Nanobody variants against TnpV

The target is the TnpV protein from Eubacteriales.

Target sequence: MEMTYTEVDGYFYPGLTLPDAEEHRPLGKYGLLWKTYLKRHRPMMYDRLLLVGKLDVHLRKIDALAAEQVDRIIADLAAKEGVDEQLKAADQLRWVGLMNSFKAAAEEQVLREIVYG

Starting nanobody, numbered sequentially along the chain: QVQLQESGGGLVQPGGSLRLSCAASGFTLGYMYMSWVRQAPGEGREWVSDILISGGTTFYADSVKGRFTIARDNVKNTLYLLMDSLKSDDTAVYYCARMGPTLKAILNGEYEHWGQGTQVTVSS

Backbone model:
């Protein structure tokens, strides 16, 4: 496979999109969902944030907060179900399965808050 | 009872520095989403900076990015705003504010508690 280069803003990249390496991260799924929601259902708020140059920071803030809420819900579920470092050491496969199920539940809850909240 | 008390404001020359403090009582600051908000004379309130509960994630308004730093000391239960390279446009009353704990409150920009404010004046 032959690598190709793409010039973006005076920088050359191989044929793949480079992630934002500075303090800006690529907008995650929660930020993208909230952006789509604002454009469709809150167009005046979307336009105001865009015009004053605050849309990007708003979306990144929501993205980070949603991810933090997912982590908090996962931690609460793990504590409630007794899933800890002792279980990980004793039965790593079971620990992974439980943590993945907690993550799925947490993400579902947070996505509902963003869409229907 | 929840209280927030700002201090550290004052008169400073352009290019100068200040450190604002917000002493919190009645709650643990490290479990709450905290913000600095400012209000210039005759203006509405303007968001300045946020710090998330984890403490490692911070956000800044474009007007202060690179010049201001939000920080939190969980032992002293105190929030800070370190302000460098101050400009006349930074003249305002600075408020420490606590947002509600829900994602919905944050999406709506709802602050539950405010401090009394501390005056920052940047002039020759």
């Amino acid at each position: 496979m032959e690598m190709t280069y793409t010039e973006v803003d005076g920088y050359f990249y191989p044929g793949l999109t480079l992630p934002d390496a500075e303090e800006h991260r690529p907008l995650g799924k929660y930020g993208l969902l909230w952006k789509t929601y604002l454009k469709r259902h809150r167009p005046m708020m979307y336009d105001r944030l865009l015009l004053v140059g605050k849309l990007d920071v708003h979306l990144r803030k929501i993205d980070a907060l949603a991810a933090e809420q997912v982590d908090r819900i996962i931690a609460d579920l793990a504590a409630k179900e007794g899933v800890d470092e002792q279980l990980k050491a004793a039965d790593q496969l079971r620990w992974v399965g439980l943590m993945n199920s907690f993550k799925a539940a947490a993400e579902e809850q947070v996505l509902r808050e963003i869409v229907y909240g | 009872q929840v209280q927030l008390q700002e201090s550290g404001g004052g008169l400073v020359q352009p290019g100068g520095s200040l450190r604002l403090s917000c002493a919190a009582s009645g709650f643990t600051l490290g479990y709450m989403y905290m913000s600095w908000v400012r209000q210039a004379p005759g203006e509405g309130r303007e968001w300045v900076s946020d710090i998330l509960i984890s403490g490692g994630t911070t956000f800044y308004a474009d007007s202060v990015k690179g010049r201001f730093t939000i920080a939190r000391d969980n032992v002293k239960n105190t929030l800070y705003l370190l302000m460098d390279s101050l400009k006349s446009d930074d003249t305002a009353v600075y408020y420490c504010a606590r947002m509600g704990p829900t994602l919905k409150a944050i999406l709506n920009g709802e602050y539950e508690h405010w401090g009394q404010g501390t005056q920052v004046t940047v002039s020759s």

All structures here are computed models, and the binding outcomes drawn from them are predictions, not measurements.

Problem 1. The starting binder is the first reference. Its Asp50 forms a salt bridge with target Lys61, and its Phe59 rests on target Arg60, Lys61 and Ala64. What does D50W+F59N do?

Solution. The predicted effect is negative, and the mutant has no reliable binding position. Losing the charge pair, the aromatic ring or both may be responsible.

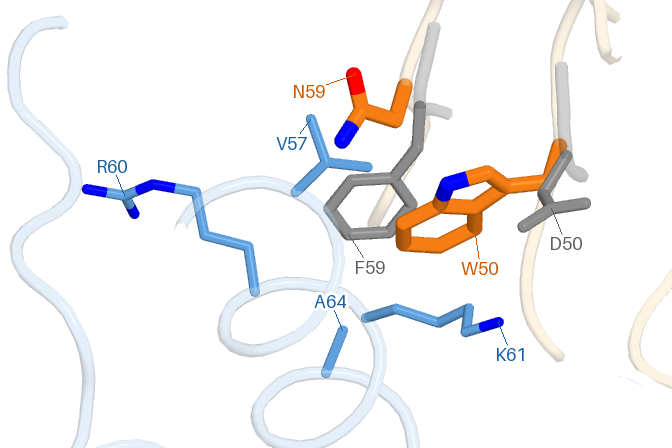
D50W+F59N near target Arg60, Lys61 and Ala64, with old side chains gray, new ones orange and target residues blue. Only one of the repeated predictions is pictured each time, with dashes for its possible hydrogen bonds; the description keeps to bonds found in a majority of the models.

Problem 2. Binder Leu52 touches target Ala64 and Leu65, binder Leu103 touches target Leu65, Glu113 and Ile114, and binder Ile106 also meets Leu65. How does D50N+L52W+L103G+I106L fare, which also edits the partner of target Lys61?

Solution. It is inferior by the score and cannot be placed with confidence. Asparagine lacks the charge, tryptophan may crowd the target helix, and glycine offers no side chain for packing.

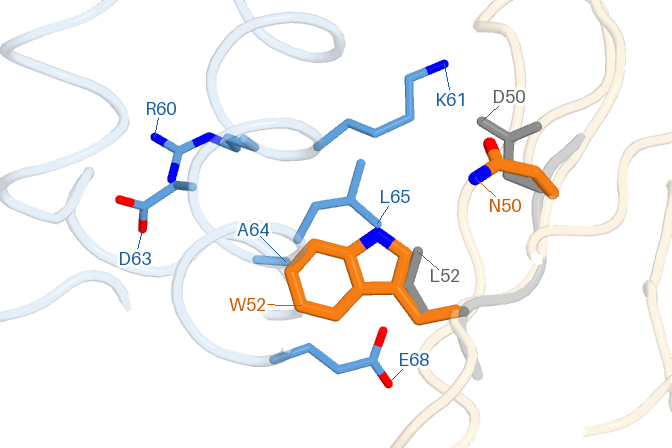
D50N+L52W laid onto the reference pose, near target Lys61, Ala64 and Leu65.

Problem 3. Binder Tyr33 lies against target Leu65, while binder Thr102 grazes target Gln69. What follows from Y33P+T102Y?

Solution. The predicted effect is neutral, so the reference stays. The binder shifts, but Pro33 still meets target Leu65 and Tyr102 remains peripheral. Binder Met99 reaches target Leu65, and the binder's Leu103 backbone hydrogen-bonds to target Glu113, without evident benefit.

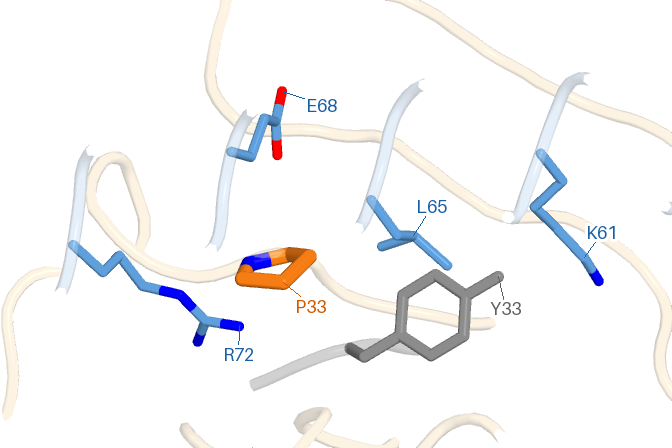
Y33P near target Lys61, Leu65 and Glu68.

Problem 4. Y33W+F59Q changes the binder rings that touch target Leu65 and target Arg60, Lys61 and Ala64, respectively. How does it compare?

Solution. The pair is expected to hurt, and its placement is uncertain. Tryptophan may be too bulky, or glutamine may cover the helix less well than phenylalanine.

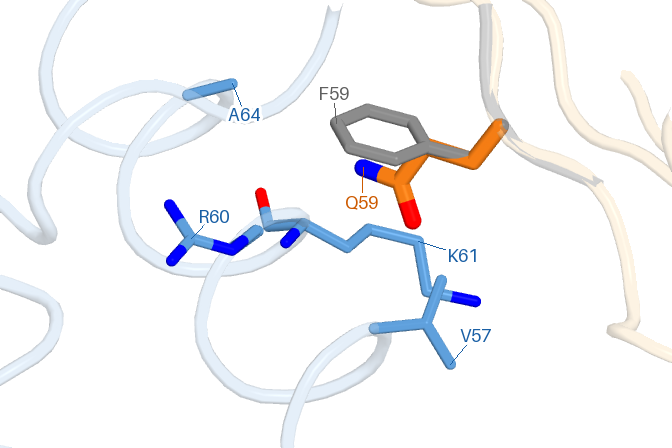
F59Q laid onto the reference pose, near target Arg60, Lys61 and Ala64.

Problem 5. Binder Leu103 contacts target Leu65, Glu113 and Ile114, and binder Leu107 contacts target Trp34 and Ile62. What does L103Y+L107Y do?

Solution. It is about level by the score and is not kept. In a shifted pose, Tyr103 hydrogen-bonds to target Gln69, while Tyr107 reaches target His58 and bonds to the target's Ile114 backbone. Binder Lys104 leaves target Gly117, perhaps offsetting these gains.

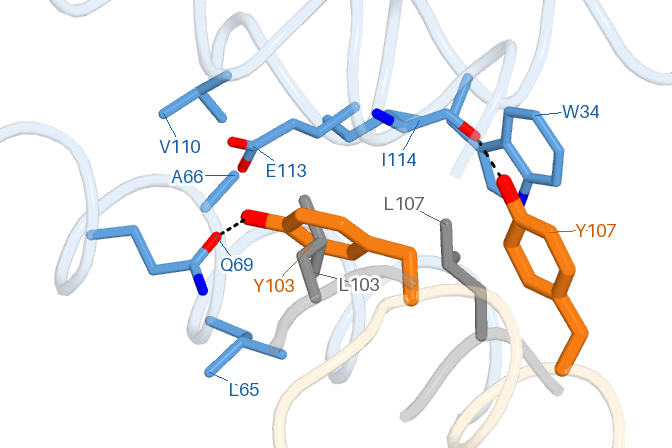
L103Y+L107Y near target Trp34, Gln69 and Ile114, with the old binder laid onto the new pose.

Problem 6. Binder Leu52 and Phe59 together cover target Arg60, Lys61, Ala64 and Leu65. What is the effect of L52M+F59M?

Solution. The predicted effect is negative, with no dependable pose. Methionine is also hydrophobic, so shape or rigidity probably matters at one or both positions.

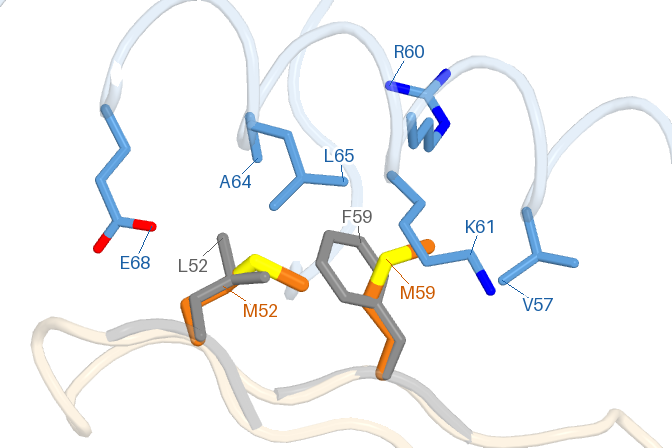
L52M+F59M laid onto the reference pose, near target Lys61, Ala64 and Leu65.

Problem 7. Binder Ser54 hydrogen-bonds to target Glu68, and binder Lys104 touches target Gly117. D50G+L52I+S54I+K104D edits these along with the partners of target Lys61, Ala64 and Leu65. How does it fare?

Solution. This mutant is inferior by the score, and its contacts are unresolved. Removing the side chains that bond to target Lys61 and Glu68 is a plausible cause.

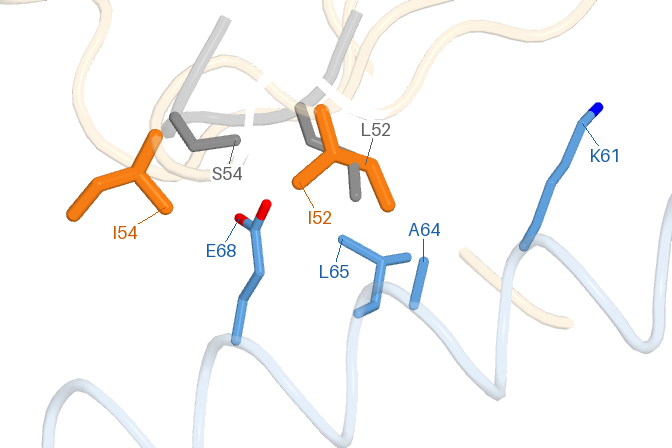
L52I+S54I near target Ala64, Leu65 and Glu68.

Problem 8. Binder Tyr33 and Ile106 meet target Leu65, binder Phe59 meets target Arg60, Lys61 and Ala64, and binder Leu107 meets target Trp34 and Ile62. What about Y33F+F59Y+I106L+L107V?

Solution. These edits are expected to hurt, and no clear pose emerges. Each is conservative, but small changes in shape may add up.

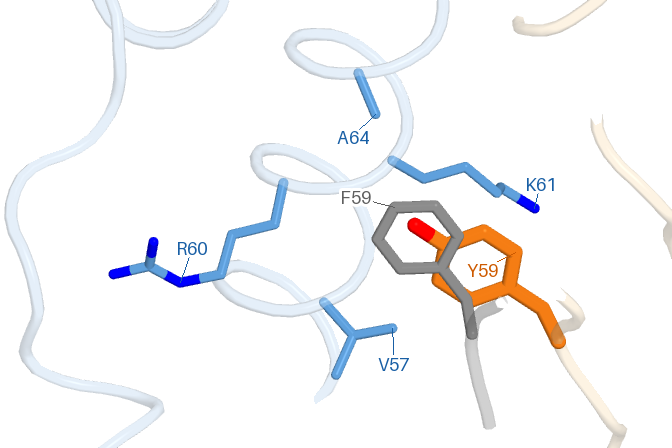
F59Y near target Val57, Arg60, Lys61 and Ala64.

Problem 9. I106A+L107I edits only the binder's Ile106, against target Leu65, and its Leu107, against target Trp34 and Ile62. What happens?

Solution. The predicted effect is positive, and this mutant becomes the reference. Ala106 only brushes target Ile62 and Leu65, Ile107 keeps both partners, and binder Lys104 gains a hydrogen bond to the target's Gly117 backbone. The pair may let the CDR3 loop settle more comfortably.

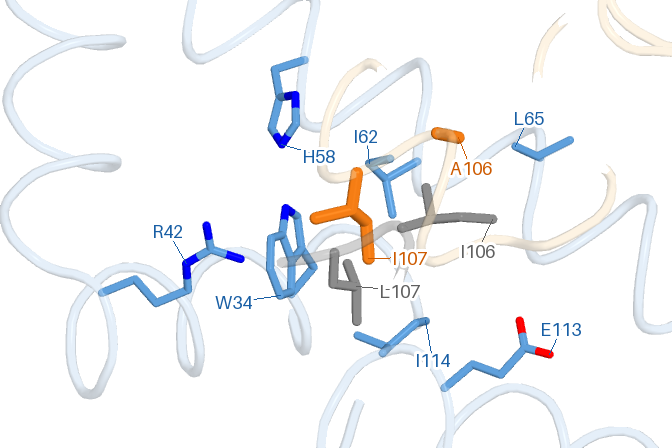
I106A+L107I near target Trp34, Ile62 and Leu65.

Problem 10. Binder Tyr31 grazes target Arg72, and binder Leu52 now lies against target Ala64, Leu65 and Glu68. What does Y31R+L52K do?

Solution. It is far inferior by the score, with no trustworthy pose. Lysine probably buries a charge against a nonpolar patch.

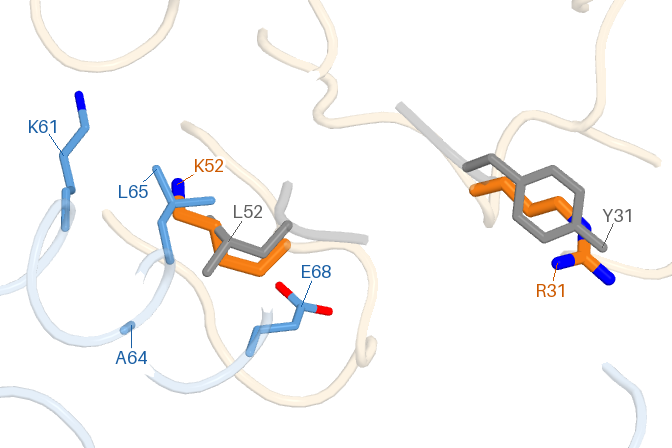
Y31R+L52K with target Ala64, Leu65 and Glu68.

Problem 11. Binder Leu103 now contacts target Leu65, Ala66, Glu113 and Ile114, and its backbone bonds to Glu113. How does L52K+L103N fare, which also edits the contact with target Ala64, Leu65 and Glu68?

Solution. The predicted effect is strongly negative, and placement is again uncertain. Two polar side chains probably suit target Leu65 poorly, though L52K, shared with the previous mutant, might suffice.

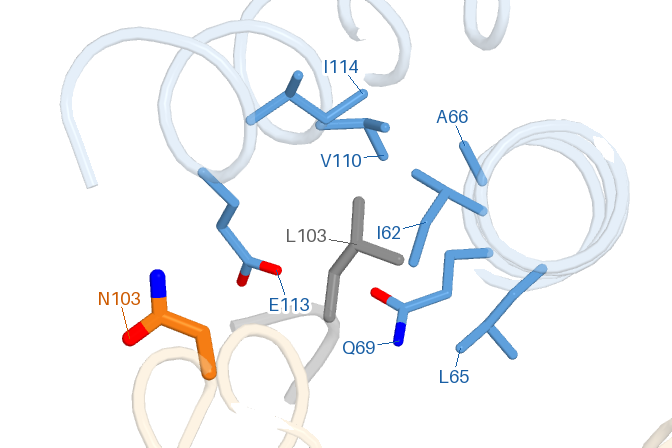
L103N laid onto the reference pose, near target Leu65, Glu113 and Ile114.

Problem 12. Binder Tyr33 and Leu103 share target Leu65, binder Asp50 pairs with target Lys61, and binder Phe59 spans the target helix from Val57 to Ala64. What follows from Y33N+D50Y+F59R+L103I?

Solution. The set is expected to hurt greatly, and the model cannot place it reliably. Likely causes include removing the salt bridge and putting arginine beside the positive target residues Arg60 and Lys61.

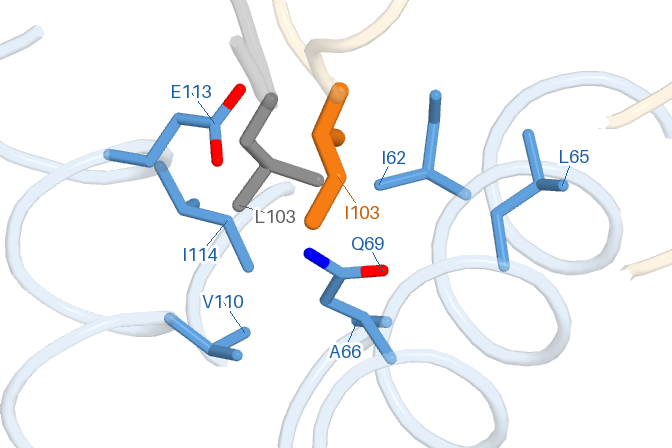
L103I near target Leu65, Ala66, Glu113 and Ile114.

Problem 13. Binder Met32 has no lasting target contact, while binder Lys104 touches target Gly117 and bonds to its backbone. What does M32G+K104R do?

Solution. It is far superior by the score and becomes the reference. The pose shifts, the Gly32 backbone hydrogen-bonds to target Glu68, and Arg104 touches target Gly117 without the old bond. Binder Tyr31 settles on target Arg72, and binder Tyr33 meets target Lys61 and bonds to its backbone. Binder Ile53 loses its bond to target Glu68, and binder Phe59 and Lys65 leave target Ala64 and Glu23, respectively. Glycine may let CDR1 approach the helix, although neither edit is tested alone.

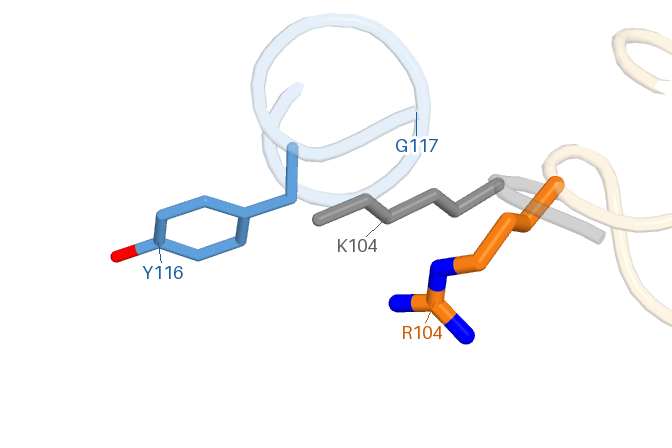
K104R near target Tyr116 and Gly117.

Problem 14. Binder Gly30 and Thr57 brush target Glu68 and Asp20, respectively. Binder Tyr33 engages target Lys61 and Leu65, and binder Arg104 touches target Gly117. How does G30R+Y33F+T57N+R104L compare?

Solution. It is expected to help and is carried forward as the reference. After another shift, Asn57 hydrogen-bonds to target Glu22, the Leu104 backbone bonds to target Glu113, and binder Lys65 forms a salt bridge with target Glu23. Phe33 keeps the packing without the hydrogen bond, and Arg30 makes no stable contact. The new polar links may outweigh the lost one.

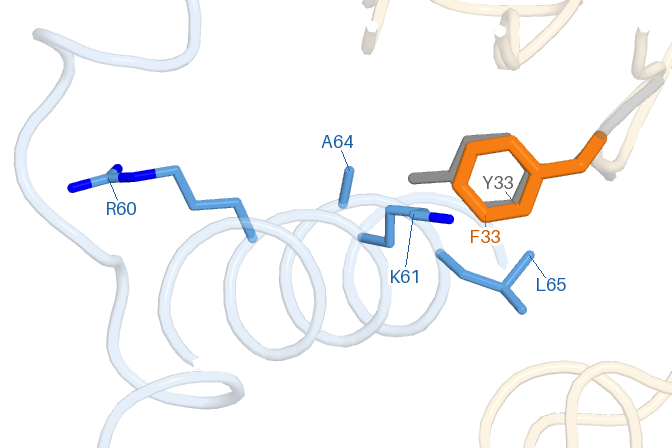
Y33F near target Lys61, Ala64 and Leu65.

Problem 15. Binder Phe59 now touches target Glu22, Val57, Arg60 and Lys61, and binder Ile107 touches target Trp34, Met45 and Ile62. What about F59Y+I107V?

Solution. The predicted effect is negative. Tyr59 adds a hydrogen bond to target Glu22, but Val107 retains only target Trp34, and binder Leu104 leaves target Gly117 as the pose moves. The lost hydrophobic packing probably costs more than the bond returns.

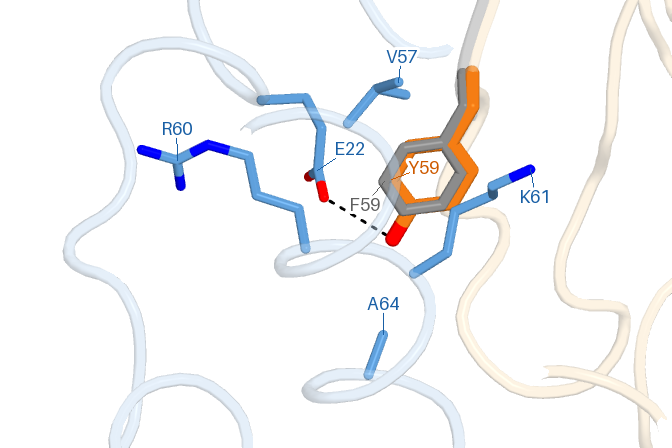
F59Y near target Glu22, Val57, Arg60 and Lys61.

Problem 16. Binder Tyr31 rests on target Glu68 and Arg72, while binder Leu104 touches target Gly117 and bonds through its backbone to target Glu113. What does Y31R+L104R do?

Solution. It is expected to make little difference, so the reference stands. In a shifted pose, Arg31 keeps both contacts despite the like charge of target Arg72, and Arg104 only skims the target. The contacts do not explain this tolerance.

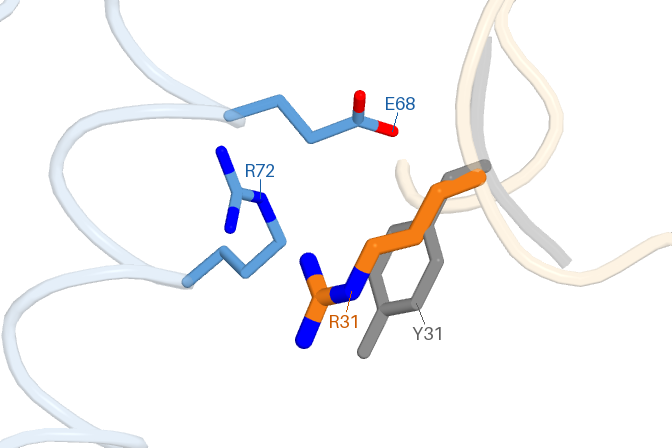
Y31R near target Glu68 and Arg72.

Problem 17. Binder Ser54 hydrogen-bonds to target Glu68, and binder Thr58 grazes target Glu22. How does S54N+T58Y fare?

Solution. This mutant is inferior by the score. Asn54 loses the bond and Tyr58 makes only glancing contact. As the binder shifts, its Asn57 reaches target Ala64, but its Leu104 stops bonding to target Glu113. Serine's short hydroxyl side chain probably fits target Glu68 better.

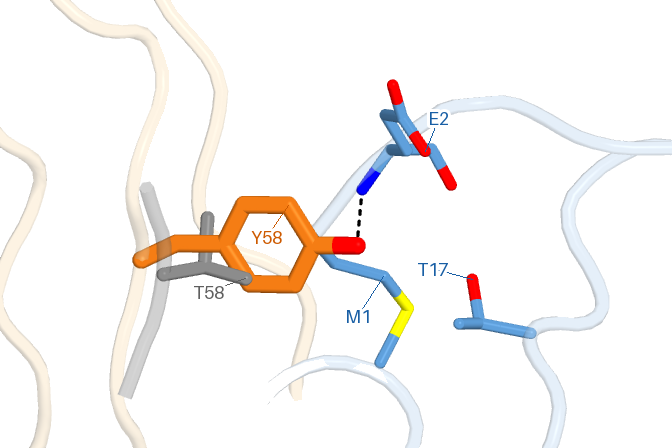
T58Y with target Met1, Glu2 and Thr17.

Problem 18. Binder Gly32, Asn57 and Leu104 hydrogen-bond to target Glu68, Glu22 and Glu113, respectively, and binder Leu52 covers target Ala64, Leu65 and Glu68. What follows from G32L+L52F+N57D+L104D?

Solution. The predicted effect is strongly negative, with no reliable pose. The aspartates may repel the target's glutamates, and the larger residues may crowd its helix.

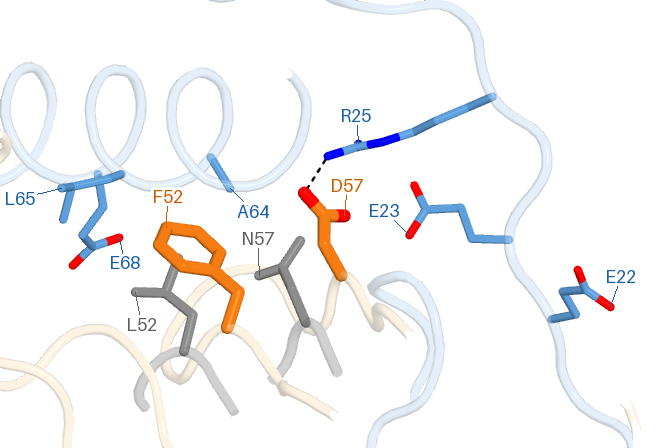
L52F+N57D near target Glu22, Ala64, Leu65 and Glu68.

The best design is the mutant from Problem 14, which carries G30R+M32G+Y33F+T57N+K104L+I106A+L107I relative to the start. It is far superior to the start by the score, and its interface is predicted with moderate confidence.

Final sequence: QVQLQESGGGLVQPGGSLRLSCAASGFTLRYGFMSWVRQAPGEGREWVSDILISGGNTFYADSVKGRFTIARDNVKNTLYLLMDSLKSDDTAVYYCARMGPTLLAAINGEYEHWGQGTQVTVSS

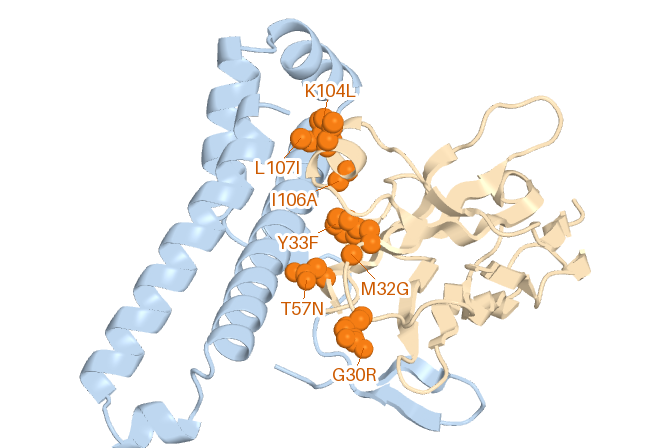
The final complex, with the target pale blue, the binder pale orange and side chains that differ from the start as orange spheres.

The predictions favor hydrophobic cover for the target helix around Lys61 and Leu65, supplied by binder Phe33, Leu52, Phe59 and Leu103. Beside a small Ala106, binder Ile107 reaches target Trp34, Met45 and Ile62. Around this core they favor matched polar partners: binder Asp50 for target Lys61, binder Ser54 and the Gly32 backbone for target Glu68, and binder Asn57 and Lys65 for target Glu22 and Glu23. The CDR3 backbone bonds to target Gln69 and Glu113.

The predictions disfavor removing the binder's acid at 50, placing charge or bulky rings at 52, replacing Ser54 or Phe59, shortening 107 to valine, and putting aspartate at 57 or 104 near target glutamates. Because every mutant combines edits, these preferences for single positions remain inferences.